The surface this nanobody covers on its target, a YbjN domain-containing protein, is a stretch of beta strands and their adjoining loops. It mixes hydrophobic side chains with charged ones, many of them acidic.

Target sequence: MTSPTPVTLEAVADVFRGRDLNFQVEDDKLLSGFENCSIFFALSDDSLVFESIWRGMAPQDLAPQLLFTINNLNQARFAPTLRMLETADGMLATSATRTIDAAEGLTDEQLEVFVISTIQMTLETFAQIEQSLPALVDWTDTHDEHH

Starting nanobody: AVQLQASGGGFVQPGGSLRLSCAASGFTFGNYGMGWFRQAPGKEREFVSAISSDGGKTYYADSVKGRFTISRDNSKNTVYLQMNSLRAEDTATYYCAKDIDPYILLAGLQRLYSVWGQGTQVTVSS

Modelled complex:
Amino acid sequence: MTSPTPVTLEAVADVFRGRDLNFQVEDDKLLSGFENCSIFFALSDDSLVFESIWRGMAPQDLAPQLLFTINNLNQARFAPTLRMLETADGMLATSATRTIDAAEGLTDEQLEVFVISTIQMTLETFAQIEQSLPALVDWTDTHDEHH
Amino acid sequence: AVQLQASGGGFVQPGGSLRLSCAASGFTFGNYGMGWFRQAPGKEREFVSAISSDGGKTYYADSVKGRFTISRDNSKNTVYLQMNSLRAEDTATYYCAKDIDPYILLAGLQRLYSVWGQGTQVTVSS
């Protein structure tokens, strides 16, 4: 059992390195991603905040179906918390969030468990959305994610 | 390191025009949407405009629609803001920002932009 230490983005980066996960640090955020989502960690008000944006986008006329799926997942799962966001073009995106209080720091083991379990639960949750709303999964038909 | 450098601000009379530029480096520019925000003294930073990674979609705050045009040149890693019919209320520091998500042009929420430029001052006065 180790003593809690202040949580920093470098400590989160160490968890990523230990698991061979790619990441970048940009300003005040640690960023990573998977084929179906972007993710970031940030420190805010003595908390470590995780957010992920699912890659699928829904038109406004599918808002009830997306909301129904999101609400069911929020009721059935401990984490993450899902929300609809409006994109700049008026489409609907899905955000997944989870926060841990870090005011008194975290041990290395607590930080690793939070980081890894949150990513795993988020990917499982997005897989459920993709299964429920396959029409919104349009990137598997696209070959090049790079310029 | 990811860097954004905004330039092109200045002093202009009401009704005038300015063109802002934002040079980007340190990331694959063509994969990300870009945005412009502004902040007047004593006010919160506010969304001005955004453009998708390929330039095919553009978005504007209501206060600037019809007067401002966002564009980008991916061969030069640069995003632009053409500002016409400037008004006193357009006086602000203008910031360019890189969208956090490589595929979705996000709403005008500041937390969803991962890198910010230093800003360039635009002053509109008679």

Every structure and outcome here is computed, and none has been measured. Numbering runs sequentially along each chain, without an antibody numbering scheme.

The binder starts out relying mostly on its CDR3 loop. Its Ile100 and Leu112 rest on target Phe40, while its Lys98 and Arg111 form salt bridges with target Glu26 and Glu51, respectively. Each trial makes replacements in the incumbent, the best design so far.

## Tyr103 and Leu112

Does a binder with arginine in place of Tyr103 and tyrosine in place of Leu112 at least equal the incumbent? Yes, it is predicted to match it, so the starting design stays. Tyr112 keeps target Phe40, reaches target Leu85 and hydrogen-bonds to target Glu51. Arg103, however, puts a positive charge beside target Arg55, so a gain and a penalty may cancel.

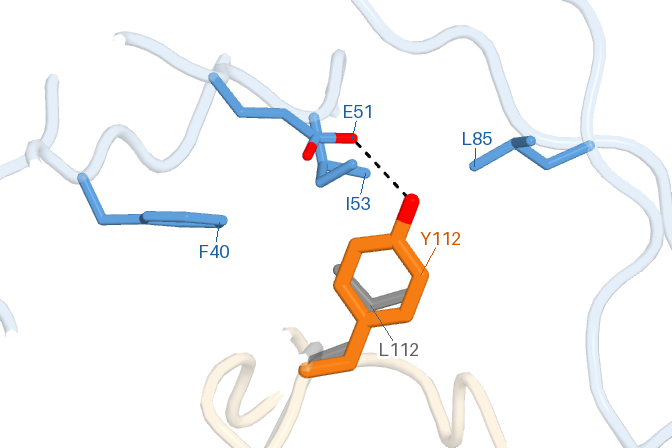
Tyrosine (orange) in place of Leu112 (gray), with target Phe40, Glu51, Ile53 and Leu85 in blue. The close-ups each come from a single predicted structure, whose polar contacts are dashed; a bond that most other predictions lack is treated as absent in the text.

## Tyr103

Would histidine in place of Tyr103 change binding? No, the prediction is essentially the same, and the incumbent stays. Either ring lies against target Arg55, suggesting that a smaller aromatic side chain can do this job.

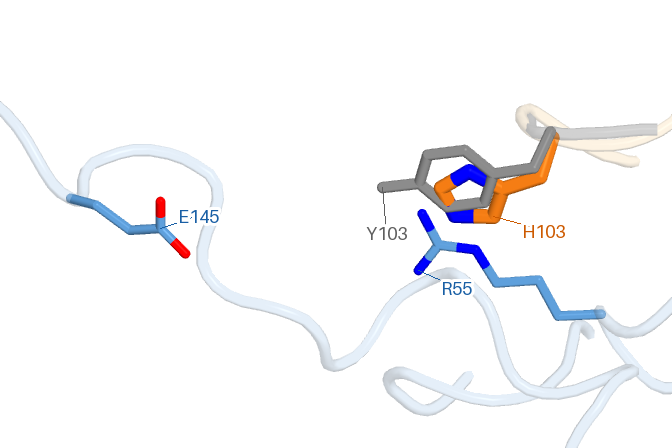
Histidine in place of Tyr103, with target Arg55 and Glu145.

## Thr28 and Leu112

How does the binder fare with tyrosine in place of both Thr28 and Leu112? It fares better in the prediction, and both replacements carry forward. In CDR1, Tyr28 meets target His146, where threonine has no steady partner. Tyr112 extends leucine's contact with target Phe40 to Glu51, Ile53 and Leu85, hydrogen-bonding to the glutamate. A ring with a polar tip plausibly suits this mixed patch, though either replacement could be responsible.

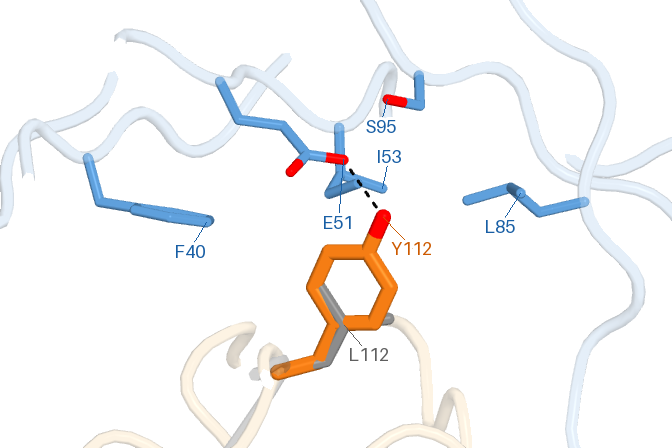
Tyrosine in place of Leu112, with target Phe40, Glu51, Ile53 and Leu85.

## Pro102 and Tyr103

What is the effect of leucine in place of Pro102 and asparagine in place of Tyr103? Predicted binding suffers badly. In the incumbent, Pro102 grazes target Ser38 and His143, and Tyr103 leans on target Arg55 and His143. The variant cannot be placed reliably, so its contacts are unknown. Losing both proline's stiffness and the aromatic ring may unsettle the loop.

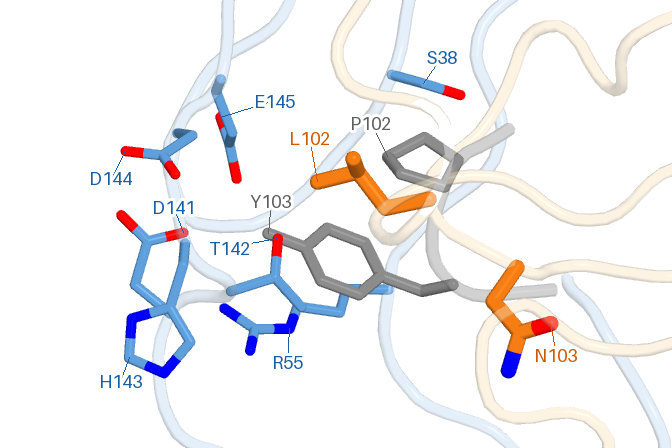
Leucine in place of Pro102 and asparagine in place of Tyr103, with target Ser38, Arg55 and His143.

## Asp101 and Tyr112

Can a variant with asparagine in place of Asp101 and lysine in place of Tyr112 keep up with the incumbent? No, it is predicted to fall far short, with no dependable bound arrangement. The pair puts at risk both Asp101's hydrogen bond to target Ser38 and Tyr112's packing around target Phe40, and their effects cannot be separated.

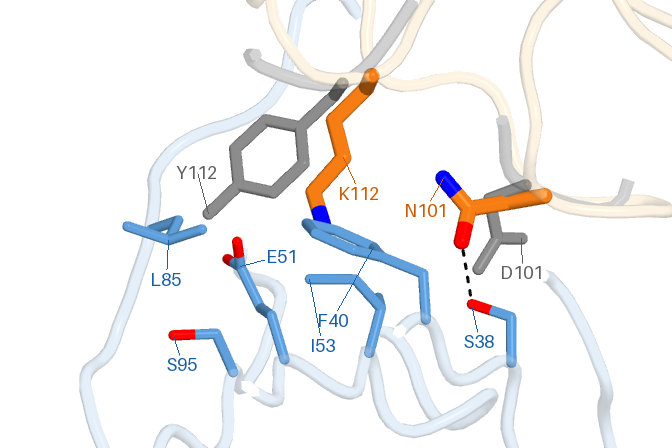
Asparagine in place of Asp101 and lysine in place of Tyr112, with target Ser38, Phe40 and Glu51.

## Lys98

Would the nanobody bind differently with arginine in place of Lys98? Yes, it is predicted to bind far more weakly. Both residues form a salt bridge with target Glu26, so charge alone seems insufficient. Elsewhere, binder Lys57 loses its bridge to target Asp89 while new backbone hydrogen bonds appear. These mixed changes do not explain so large a drop.

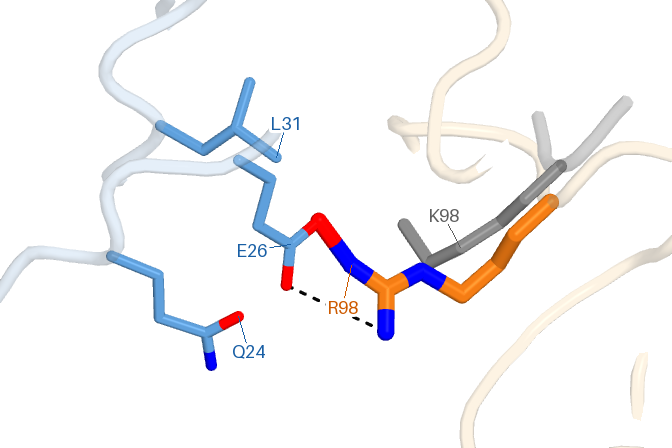
Arginine in place of Lys98, with target Gln24, Glu26 and Leu31.

## Tyr28 and Ile100

How do leucine in place of Tyr28 and methionine in place of Ile100 compare with the incumbent? The variant fares about equally in the prediction, and neither replacement is kept. Methionine covers target Lys29, Leu31 and Phe40 as isoleucine does. Leu28 gives up the contact with target His146, hinting that Tyr112 matters more to the earlier gain.

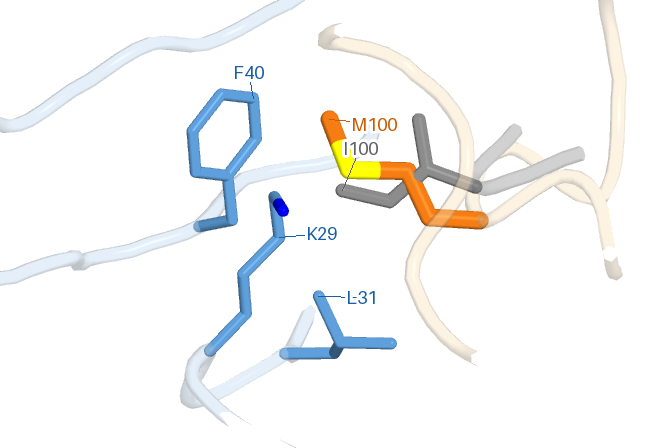
Methionine in place of Ile100, with target Lys29, Leu31 and Phe40.

## Ile104

What does tryptophan in place of Ile104 do to binding? The predicted effect is unfavourable. Isoleucine nestles among target Arg55, Met57, Thr87 and Ala93, whereas tryptophan packs only against Met57 and hydrogen-bonds to the Arg55 backbone. Binder Leu105 also loses its backbone hydrogen bond to target Ala88, suggesting that the bulky ring displaces its neighbour.

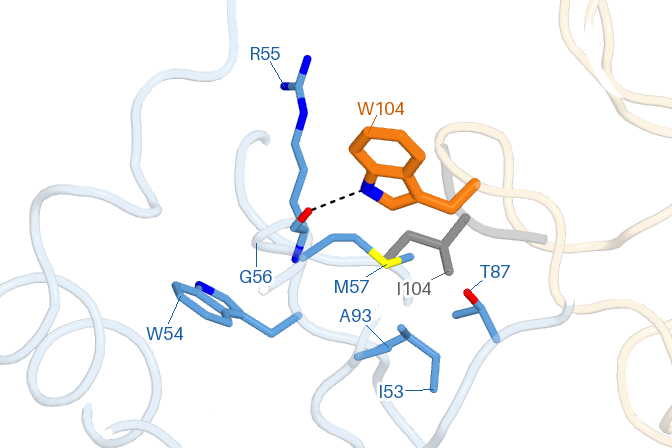
Tryptophan in place of Ile104, with target Arg55, Met57, Thr87 and Ala93.

## Back to Tyr103

Is a binder with leucine in place of Tyr103 as good as the incumbent? No, its computed binding is far poorer. Leucine still touches target Arg55 but not His143, and the binder shifts, losing Lys57's contacts with target Asp89 and Ile104's with target Thr87. Since histidine is tolerated, a flat ring may matter more here than hydrophobicity.

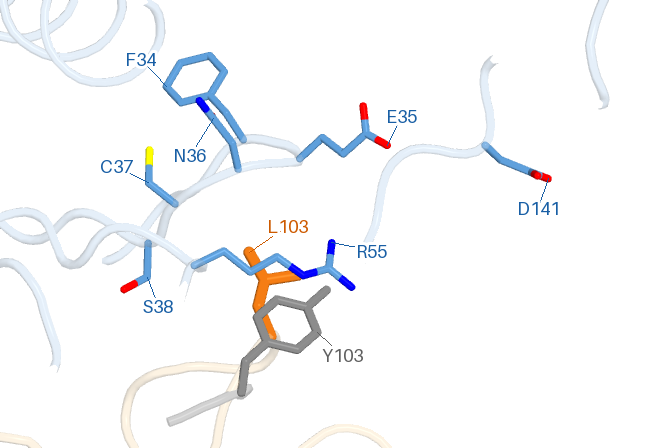
Leucine in place of Tyr103, with target Phe34, Cys37 and Arg55.

## Ser53

Does asparagine in place of Ser53 make any difference? Yes, predicted binding is weaker. This CDR2 serine only brushes target His143, and asparagine finds no lasting partner. Binder Tyr112 also loses touch with target Ile53, but the local contacts offer no clear cause.

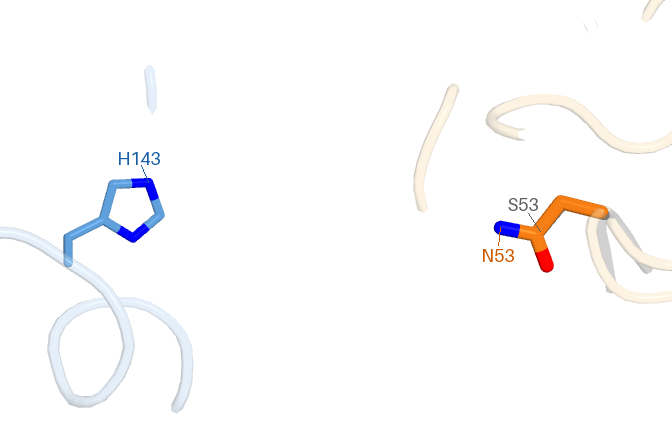
Asparagine in place of Ser53, with target His143.

## Ile104 and Tyr112

How does the design do with valine in place of Ile104 and leucine in place of Tyr112? It is predicted to fare worse. On the target, valine keeps Met57 and gains Ile53 but loses Arg55, Thr87 and Ala93. Leu112 retains only target Phe40 and cannot hydrogen-bond to Glu51. Both smaller side chains probably fill their sites less well, though either could drive the loss.

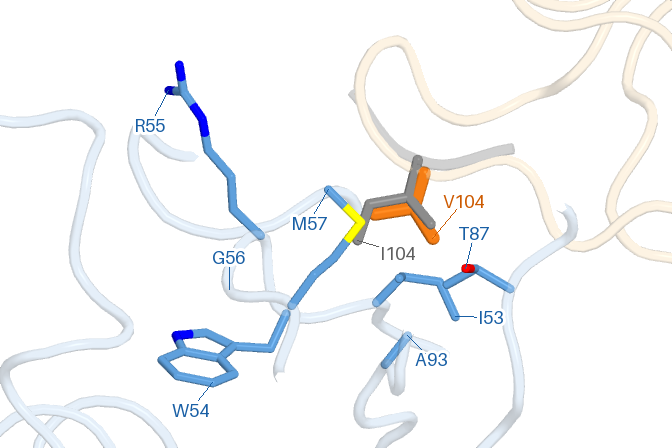
Valine in place of Ile104, with target Ile53, Arg55, Met57 and Thr87.

## Lys57 and Leu109

What follows from threonine in place of Lys57 and arginine in place of Leu109? Predicted binding improves, making this the new incumbent. Thr57, in CDR2, stays against target Asp89 without lysine's salt bridge. Arg109 skims target Leu85, where leucine makes no steady contact. Binder Arg111 and Tyr113 gain backbone hydrogen bonds to target Lys29, so CDR3 may sit better, although neither replacement can claim that alone.

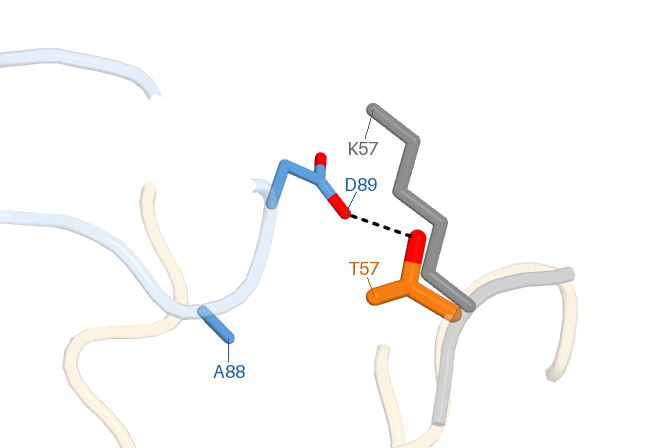
Threonine in place of Lys57, with target Ala88 and Asp89.

## Lys98 and Leu106

With tyrosine in place of Lys98 and aspartate in place of Leu106, does the binder hold its own? No, it falls far short in the prediction and finds no convincing position on the target. Tyrosine cannot reproduce lysine's salt bridge to target Glu26, and aspartate brings a charge to where leucine contacts target Ile53, Leu85 and Thr87. Either could be costly.

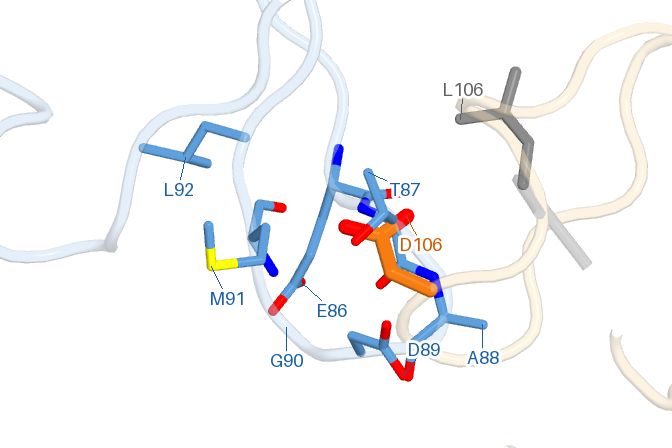
Aspartate in place of Leu106, overlaid on the incumbent's pose, with target Glu86, Thr87, Ala88 and Asp89.

## Leu105 and Leu106

Would arginine in place of Leu105 and tryptophan in place of Leu106 alter binding? Yes, it is expected to be far weaker. Arg105 keeps the backbone hydrogen bond to target Ala88 but trades packing there for a salt bridge with target Asp89. Trp106 touches the same residues as leucine. Binder Ile104 loses target Arg55 and Ala93, so the added bulk may disturb the loop's fit.

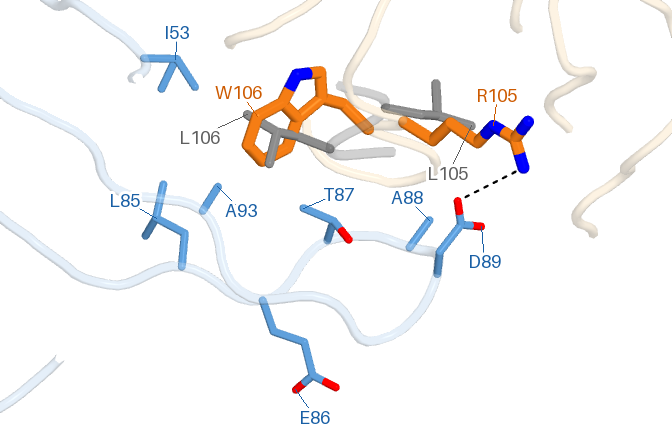
Arginine in place of Leu105 and tryptophan in place of Leu106, with target Ile53, Leu85, Ala88 and Asp89.

## Tyr103 and Arg111

How does a variant with arginine in place of Tyr103 and tyrosine in place of Arg111 compare? It fares far worse in the prediction. Arg103 again sets like charge beside target Arg55, while Tyr111 gains contact with target Phe40 but reduces the salt bridge with target Glu51 to a hydrogen bond. Since Arg103 also appears in an earlier tie, the lost bridge is a plausible contributor.

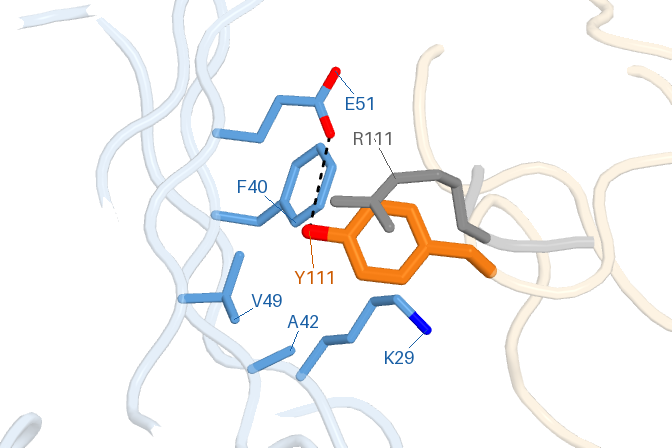
Tyrosine in place of Arg111, with target Lys29, Phe40 and Glu51.

## Tyr103 and Val115

What is the effect of alanine in place of Tyr103 and tyrosine in place of Val115? Modelled binding suffers greatly. Tyr115 keeps valine's contact with target Glu26 and adds packing and a hydrogen bond at target Asp27, but Ala103 no longer reaches target Arg55. The missing ring is the likelier cause, given the leucine result at 103.

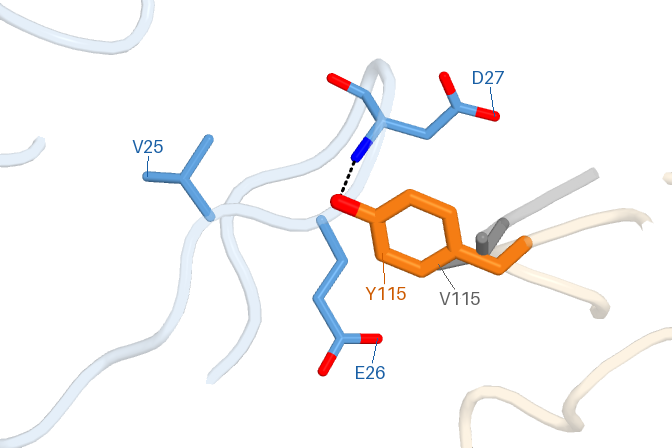
Tyrosine in place of Val115, with target Val25, Glu26 and Asp27.

## Tyr28

Does phenylalanine in place of Tyr28 meet the incumbent's standard? Yes, it is a predicted match, and tyrosine stays. In this incumbent Tyr28 touches target His147, while phenylalanine has no consistent contact. The target's tail again seems dispensable at this position.

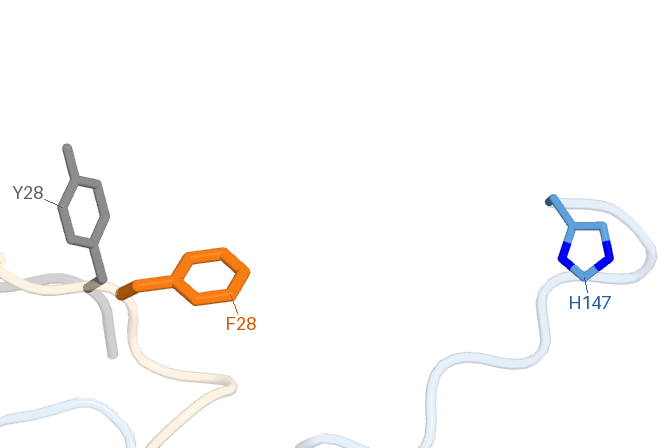
Phenylalanine in place of Tyr28, with target His147.

## Asn31

Would threonine in place of Asn31 change how the nanobody binds? Yes, it is predicted to bind more strongly, and the replacement is kept. This CDR1 asparagine scarcely reaches target Glu145, and threonine has no steady partner. Elsewhere, binder Ile100 regains contact with target Lys29, and binder Val115 adds a backbone hydrogen bond to target Asp27. The benefit is presumably indirect.

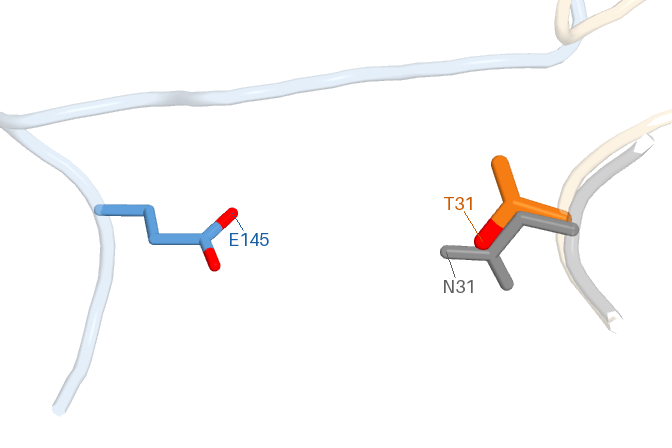
Threonine in place of Asn31, with target Glu145.

## What the predictions favour

The best design overall has tyrosine in place of Thr28 and Leu112, threonine in place of Asn31 and Lys57, and arginine in place of Leu109. It is predicted to bind far better than the start, with a confidently modelled interface.

Its sequence: AVQLQASGGGFVQPGGSLRLSCAASGFYFGTYGMGWFRQAPGKEREFVSAISSDGGTTYYADSVKGRFTISRDNSKNTVYLQMNSLRAEDTATYYCAKDIDPYILLAGRQRYYSVWGQGTQVTVSS

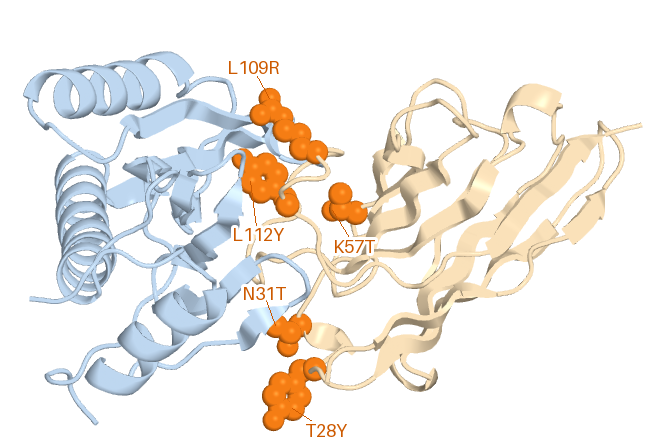
The final complex, with the target pale blue, the binder pale orange and side chains that differ from the start as orange spheres.

The predictions favour an interface carried by CDR3. They prefer lysine at binder position 98 for target Glu26, an aromatic ring at 103 against target Arg55, and a medium-sized hydrophobic side chain, isoleucine, at 104. Paired replacements give less direct support to Asp101 for target Ser38, leucines at 105 and 106, Arg111 for target Glu51, and Tyr112 spanning target Phe40 and Glu51.

Binder position 28 is forgiving, and 100 appears to accept methionine as well as isoleucine. Thr31 and the pairing of Thr57 with Arg109 seem to help indirectly, perhaps by settling the CDR3 backbone against target Asp27 and Lys29. The predictions argue against non-aromatic residues at 103, extra bulk at 104 through 106, charge at 106, and even the conservative arginine at 98. On this target, they tend to favour preserving the loop's fit over adding one more hydrogen bond or salt bridge.